Engineer: The target is the DNA oxidative demethylase ALKBH2, from Protostomia: MLKIFFQVAFGDDGLSYKFSGNCLPSKPWETCPIIFELKKCVESVVGCSFNFVLVNRYKDGSDHMGEHRDDEKELDTQAPIASLSFGAVREFAFRHMDSRGKNAKSNIPKQKIDLYPGSLLLMEYPTNKFWYHSLPARKNVFGVRVNLTFRKMIKL

The starting binder is a nanobody: QLQLQESGPGLVKPSETLSLTCTVSGGSVSALFYFWGWIRQPPGKGLEWIGDILFAILTFYNPSLENRVTISVDTSKNQFSLKLSSVTAADTAVYYCAREDASSPSGTAIIVRGQGTLVTVSS

Computed backbone of the complex, before any changes:
């Protein structure tokens, strides 16, 4: 299978992104000065510091990210996650944990937002605690999307 | 107006390195919201994506080629390049350099390509 999901990470020394038994170590900020400049710009807007960024490339609408919460132990849950988007507009979806699956406890409506190039989505506490998020597949989208997800990580 | 022009040897011996350069005119290889990349078309086959580069440093390679491919940018010459090592006859193709617009909100891929250059791998 030639499905290409490229992820690369930059961050302070010793930080890594861990998911599903995989580990993506961070590259030094010095190796991509433009990303460091973007980090400084985002920090200025948000008003807090970040020490790690995950870069995701979606080649077209068939590339997608399934429903999840960012629940890594290394993530500072009180800090926001800042997502900077480029390329094709993609729909981002939120589903409340109590409205999820056949054992749902309520009928809270799914929330959707279009992520335009140049947009900054800020996911603050407690959104990631109660809401699952996803980037659904969209077969009618043929353009590339790149997402920079800035995070504050904790060394354990 | 943006133009892309491939240059490099049209004949490469097996086991050697294929090396191509794309010269960018009417625009800058340093522009932030574009992927600069390489695609190829082997004789009688469809287009195959080789890889691209974002921000002059973030490389994305076709997994089938990633062990043999390097894409780099020379901002001083307004060029980007492809190196493909350890070539075989299967690497014979028309090679195109290309720019994909990452700033457009459109769901349509916006790609500017060069005219292409044939590279033959032969003894």
């Amino acid at each position: 299978m030639l499905k290409i999901f490229f992820q690369v990470a930059f961050g302070d020394d010793g930080l890594s992104y861990k998911f599903s038994g995989n580990c993506l170590p961070s590259k030094p900020w010095e190796t991509c000065p433009i990303i460091f400049e973007l980090k400084k710009c985002v920090e200025s807007v948000v008003g807090c510091s970040f020490n790690f960024v995950l870069v995701n490339r979606y080649k077209d609408g068939s590339d997608h990210m399934g429903e999840h919460r960012d629940d890594e132990k290394e993530l500072d849950t009180q800090a926001p996650i800042a997502s900077l988007s480029f390329g094709a507009v993609r729909e981002f979806a939120f589903r409340h944990m109590d409205s999820r699956g056949k054992n749902a406890k309520s009928n809270i409506p799914k929330q959707k937002i279009d992520l335009y190039p140049g947009s900054l989505l800020l996911m603050e506490y407690p959104t990631n605690k109660f809401w699952y998020h996803s980037l659904p597949a969209r077969k009618n989208v043929f353009g590339v999307r790149v997402n920079l997800t800035f995070r504050k990580m904790i060394k354990l | 107006q943006l133009q892309l022009q491939e240059s490099g040897p049209g004949l490469v011996k097996p086991s050697e390195t294929l090396s191509l350069t794309c010269t960018v005119s009417g625009g800058s290889v340093s522009a932030l919201f574009y992927f600069w990349g390489w695609i190829r078309q082997p004789p009688g086959k469809g287009l195959e994506w080789i890889g691209d580069i974002l921000f002059a440093i973030l490389t994305f390679y076709n997994p089938s080629l990633e062990n043999r491919v390097t894409i780099s940018v020379d901002t001083s010459k307004n060029q980007f390049s492809l190196k493909l090592s350890s070539v075989t006859a299967a690497d014979t193709a028309v090679y195109y350099c290309a720019r994909e617009d990452a700033s457009s909100p459109s769901g349509t891929a916006i790609i500017v390509r060069g005219q292409g250059t044939l590279v033959t791998v032969s003894s």

Where do they meet?

Analyst: Numbering runs sequentially along each chain, without an antibody scheme. The binder's CDR1 and CDR2 cover a hydrophobic patch including target Ile34, Ile35, Phe86 and Val146, and binder Asp52 forms a salt bridge with target Arg57. CDR3 hydrogen-bonds to the backbone of two target loops, Gly87 to Val89 and Phe142 to Val144. All structures and binding changes here are computed predictions, not laboratory measurements.

Engineer: Call the best design so far the template. What's the verdict on mutating it with Phe33Leu, Asp52Gly and Pro105Ala?

Analyst: Unfavourable, with weaker predicted binding. The mutations remove the salt bridge, an aromatic ring against target Phe86, and a proline against target Tyr116 and Pro117. Any of these losses could matter, and the variant has no reliable pose to distinguish them.

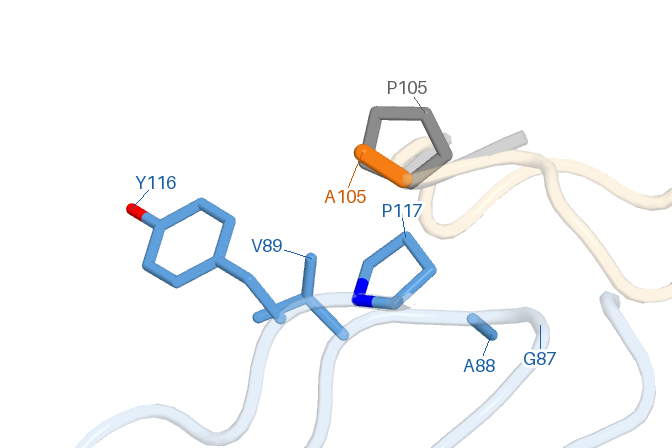
Pro105Ala near target Val89, Tyr116 and Pro117, with the old side chain gray, the new one orange and target residues blue. The close-ups each come from a single predicted structure, whose polar contacts are dashed; a bond that most other predictions lack is treated as absent in the text.

Engineer: Do Asp52Trp, Phe60Arg and Glu100Met leave predicted affinity intact?

Analyst: No, predicted affinity drops. Binder Asp52 and Phe60 both meet target Arg57 in the template, while Glu100 bonds to the target's Val144 backbone. The new contacts are uncertain, but removing an acid and adding a positive charge beside an arginine plausibly hurts.

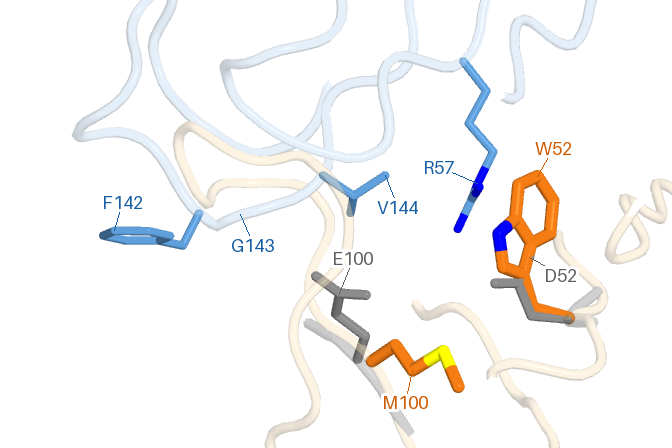
Glu100Met and Asp52Trp with target Arg57, Phe142 and Val144.

Engineer: Real talk, are Ser103Ile and Gly107Met bad news?

Analyst: No, the prediction is about neutral, so the template stays. In CDR3, Ile103 reaches target Phe86, where serine only grazes nearby residues. However, Met107 loses glycine's backbone bonds to target Phe142 and Gly143, and binder Pro105 loses its bond to target Val89. Gains and losses may cancel.

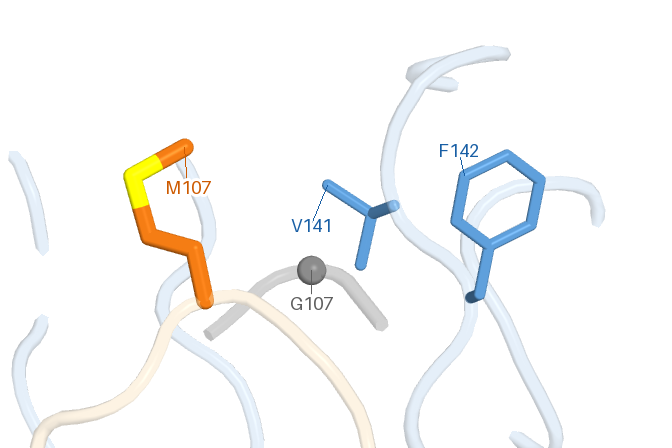
Gly107Met with target Val141 and Phe142.

Engineer: Tag the Phe60Tyr and Pro105Arg variant: better, worse or tie.

Analyst: A predicted tie, so neither is kept. Tyr60 in CDR2 retains target Arg57 and adds target Phe6. Binder Arg105 still lies against target Tyr116, but gives up proline's contact with target Pro117 and its Val89 bond, perhaps offsetting that gain.

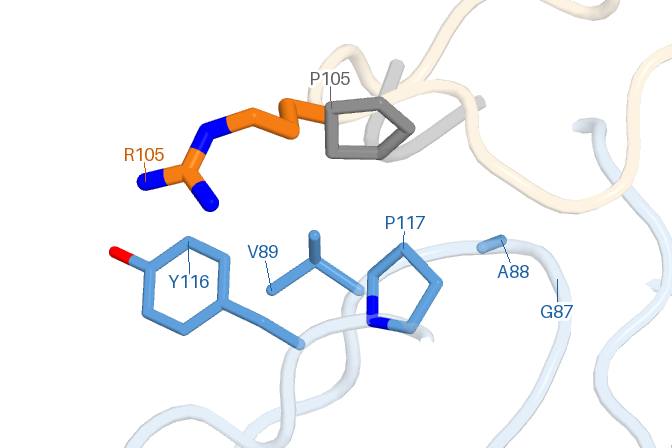
Pro105Arg with target Val89, Tyr116 and Pro117.

Engineer: What's the verdict on Leu58Tyr with Ser106Thr?

Analyst: Unfavourable: modelled binding weakens. In the template, Leu58 of CDR2 rests on target Phe10, and Ser106 of CDR3 brushes target Ala88. Tyrosine may be too bulky there, but with no dependable pose, neither mutation can be blamed.

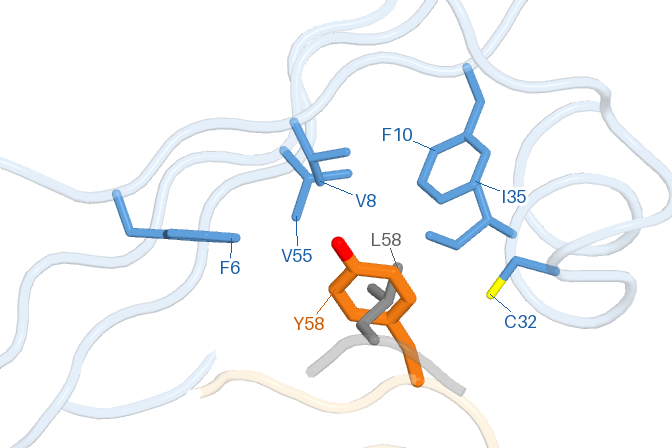
Leu58Tyr with target Phe6, Phe10, Cys32 and Ile35.

Engineer: Does predicted affinity survive Glu100Pro and Pro105Lys?

Analyst: No, it is expected to fall. The original CDR3 residues bond to the target backbone at Val144 and Val89, respectively. The variant cannot be placed confidently, though removing one proline and adding another could reshape the loop.

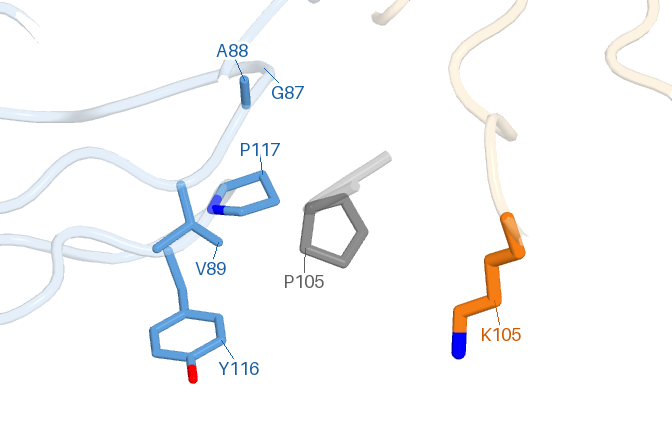
Pro105Lys with target Val89, Tyr116 and Pro117.

Engineer: Are Glu100Gln, Ser103Phe and Gly107Asn bad news?

Analyst: No, good news: predicted binding rises, and this becomes the template. The pose shifts. Binder Phe103 lies against target Phe86 and Gly118, replacing serine's glancing contacts. Gln100 keeps the bond to target Val144 and adds packing on its neighbour Gly143. Asn107 trades glycine's backbone bonds for a hydrogen bond to target Tyr116. Covering more hydrophobic surface may help, but the mutations share the credit.

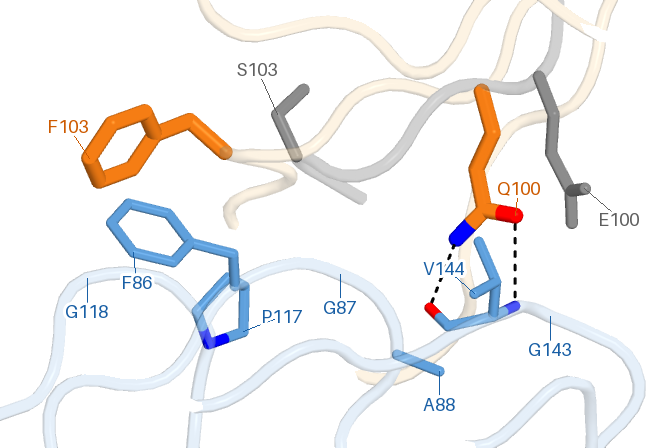
Glu100Gln and Ser103Phe with target Phe86, Gly118, Gly143 and Val144.

Engineer: Better, worse or tie for Pro105Asp with Ile110Glu?

Analyst: Better, by prediction, and both join the template. Binder Pro105 has no stable contact in the shifted pose, whereas Asp105 touches target Val89 and bonds to its backbone. A carboxylate suits an exposed backbone NH. Binder Ser106 also gains a bond to target Ala88. Binder position 110 has no lasting contact either way, so its role is unexplained.

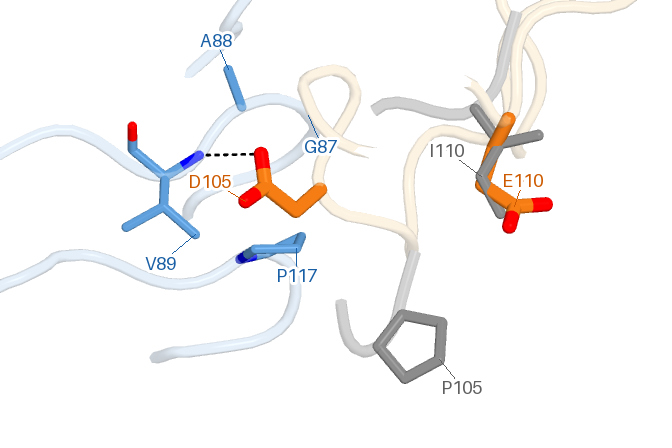
Pro105Asp and Ile110Glu with target Ala88, Val89 and Pro117.

Engineer: What's the verdict on Phe33Tyr, Phe55Val and Tyr61Trp?

Analyst: Very unfavourable, with far weaker predicted binding. In the template, binder Phe55 spans target Cys32, Ile34, Ile35, Leu38 and Phe86. Binder Phe33 shares that patch, while binder Tyr61 makes no consistent contact. No trustworthy pose emerges, but valine probably underfills the patch, and a hydroxyl at position 33 may be costly to bury.

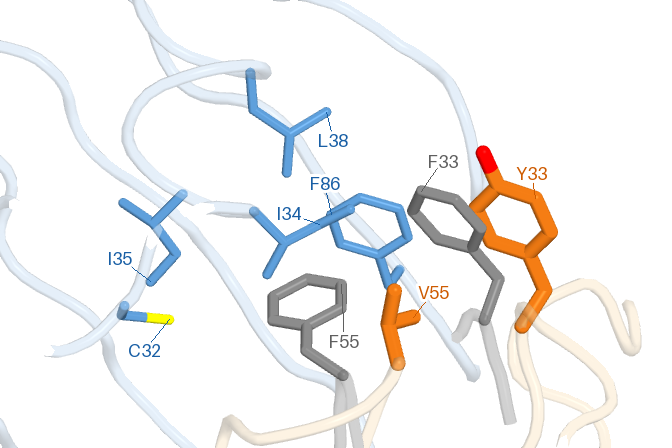
Phe55Val and Phe33Tyr with target Ile34, Ile35, Leu38 and Phe86.

Engineer: Do Gln100Glu, Ser104Gly and Asn107Gly leave predicted affinity intact?

Analyst: No, computed affinity drops sharply. In the current template, binder Asn107 rests on target Val141 and bonds to the Phe142 and Gly143 backbone. Gly107 loses these contacts, and binder Asp105 lets go of target Val89, although Glu100 regains its bond to target Val144. Two added glycines may leave CDR3 too flexible.

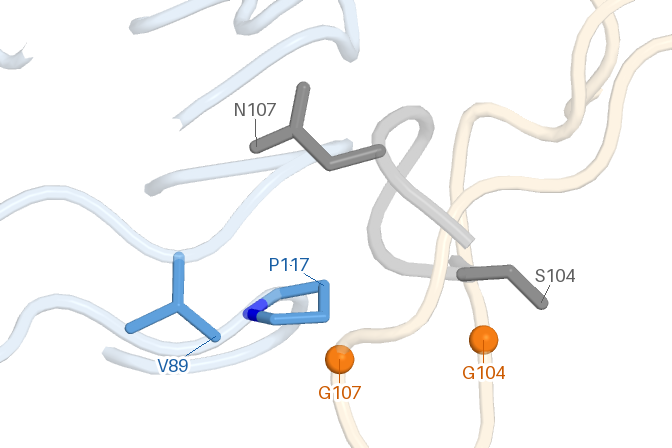
Asn107Gly and Ser104Gly with target Val89 and Pro117.

Engineer: Real talk, is Tyr61Glu with Asn107Val bad news?

Analyst: No, predicted binding is about level, and the template stands. Binder Glu61 only grazes target Phe6. Val107 cannot make asparagine's side-chain bonds, and CDR3's bonds to target Ala88 and Val89 also go. New packing elsewhere, including framework Leu47 against target Phe142, may compensate.

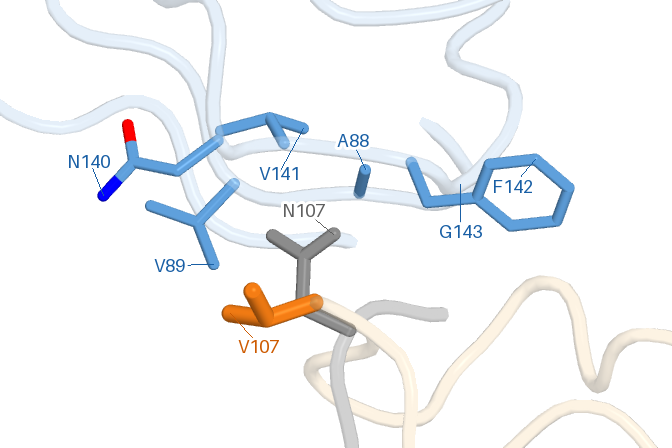
Asn107Val with target Asn140, Val141 and Phe142.

Engineer: Tag the step with Ser104Leu and Ser106Thr: better, worse or tie.

Analyst: Better in the prediction, and both carry forward. Binder Thr106 keeps serine's bonds to the target's Ala88 and Val144 backbone, and now fits against Gly87 and Val144 as well as Gly143. Retaining a hydroxyl while adding a methyl plausibly fills the space between these target loops. Binder Leu104 hardly meets the target, though an indirect contribution is possible.

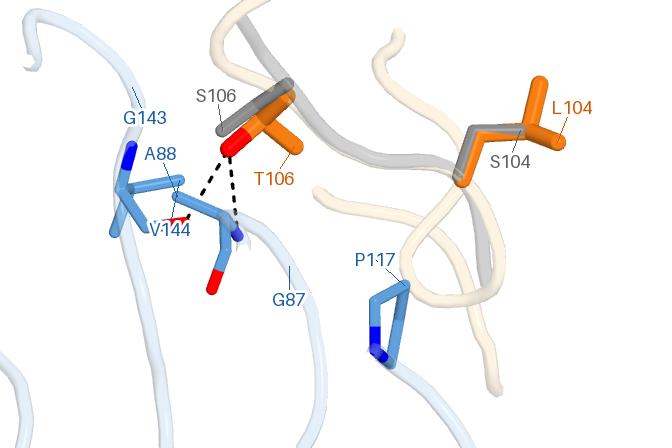
Ser106Thr and Ser104Leu with target Gly87, Ala88, Pro117 and Val144.

Engineer: What's the verdict on Leu32Phe and Thr106Gly?

Analyst: Unfavourable: expected binding weakens. Phe32 in CDR1 contacts target Ile34, just as leucine does. Binder Gly106 loses threonine's packing and its bonds to both target loops, making it the likelier cause.

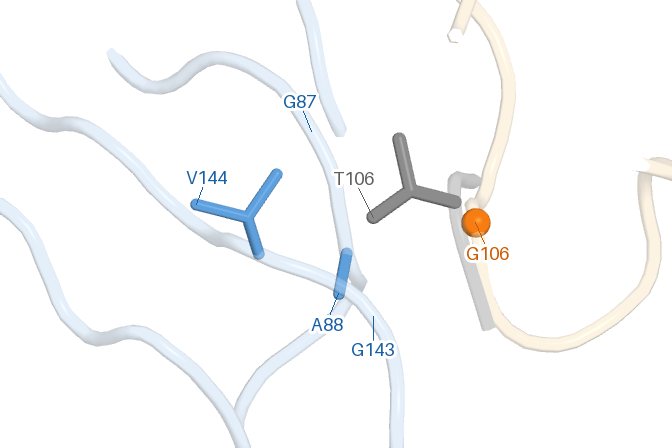
Thr106Gly with target Gly87, Ala88, Gly143 and Val144.

Engineer: Does Leu32Phe with Ile57Glu leave predicted affinity intact?

Analyst: Yes, modelled affinity is about unchanged, so the template stays. Binder Phe32 again meets target Ile34. In CDR2, Glu57 exchanges isoleucine's contact with target Cys32 for packing on Ile34 and a bond to its backbone. Binder Phe60 gains packing while binder Phe33 loses some, which may even out.

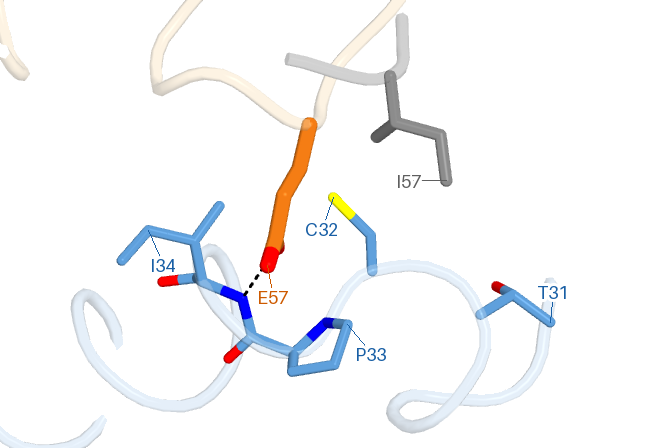
Ile57Glu with target Cys32, Pro33 and Ile34.

Engineer: Is Ile57Glu with Thr59Pro bad news?

Analyst: No, good news: predicted binding improves, and the template takes both. Binder Glu57 bonds to the target's Ile34 backbone while keeping contact with Cys32. An acid suits this spot, probably because backbone NH groups are exposed where a helix begins. Binder Thr59 only skims target Phe6, and Pro59 has no persistent contact, but may stiffen CDR2. Since Ile57Glu ties in the previous step, the gain belongs to this pairing.

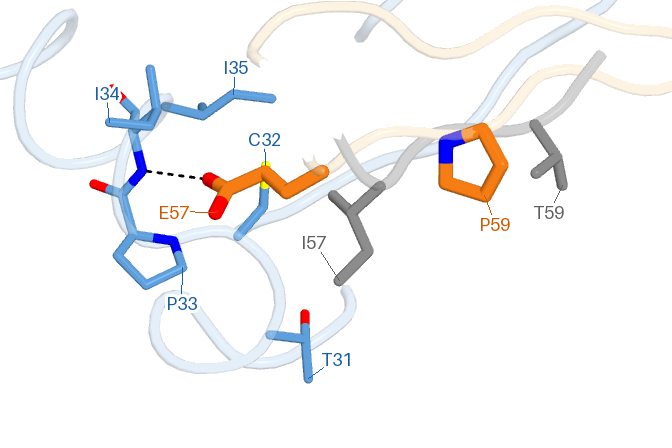
Ile57Glu and Thr59Pro with target Cys32, Pro33, Ile34 and Ile35.

Engineer: Better, worse or tie for Leu32Ile with Leu54Arg?

Analyst: Far worse, as predicted binding goes. Binder Leu32 sits against target Ile34, and Leu54 against target Val146. The variant's placement is uncertain, but a long, charged arginine likely clashes with that hydrophobic surface. Leu32Ile may contribute too.

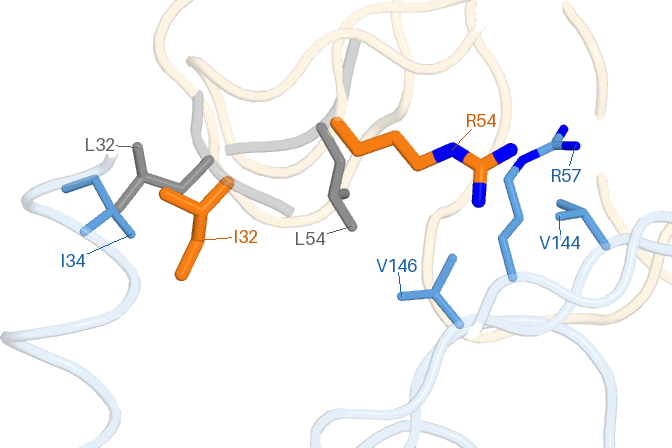
Leu32Ile and Leu54Arg with target Ile34, Arg57, Val144 and Val146.

Engineer: Which design is best overall?

Analyst: The template carrying Ile57Glu, Thr59Pro, Glu100Gln, Ser103Phe, Ser104Leu, Pro105Asp, Ser106Thr, Gly107Asn and Ile110Glu. It is predicted to bind far better than the start, with a confidently modelled interface. Its sequence is: QLQLQESGPGLVKPSETLSLTCTVSGGSVSALFYFWGWIRQPPGKGLEWIGDILFAELPFYNPSLENRVTISVDTSKNQFSLKLSSVTAADTAVYYCARQDAFLDTNTAEIVRGQGTLVTVSS

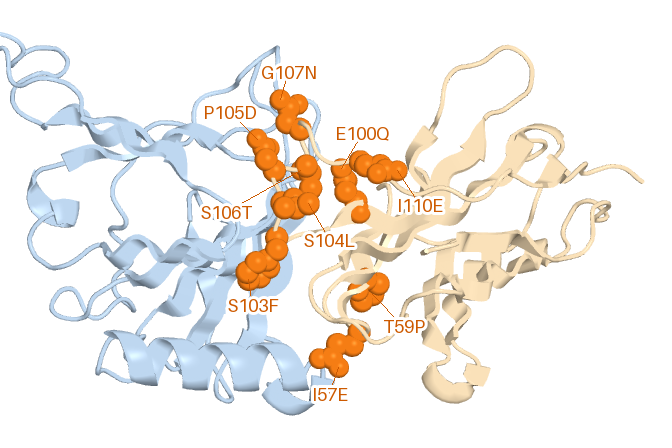
The final complex, with the target pale blue, the binder pale orange and side chains that differ from the start as orange spheres.

Engineer: So what does this target want from a binder?

Analyst: The predictions favour a hydrophobic core with polar groups that reach the target's backbone. Binder Phe33, Phe55 and Phe103 gather around target Phe86, with Phe55 and Leu32 covering the target's Ile34 helix. Binder Phe35, Leu54 and Phe60 cover target Val146, Leu58 meets target Phe10, and Asp52 pairs with target Arg57.

For backbone bonds, they favour acids at binder positions 57 and 105, and threonine at 106 bridging the two target loops. Asparagine suits binder position 107, though a variant with valine there ties.

They disfavour variants that shrink binder Phe55, put a charge at Leu54, remove the Asp52 salt bridge or add glycines to CDR3. Every step combines mutations, so these preferences for single positions remain inferences.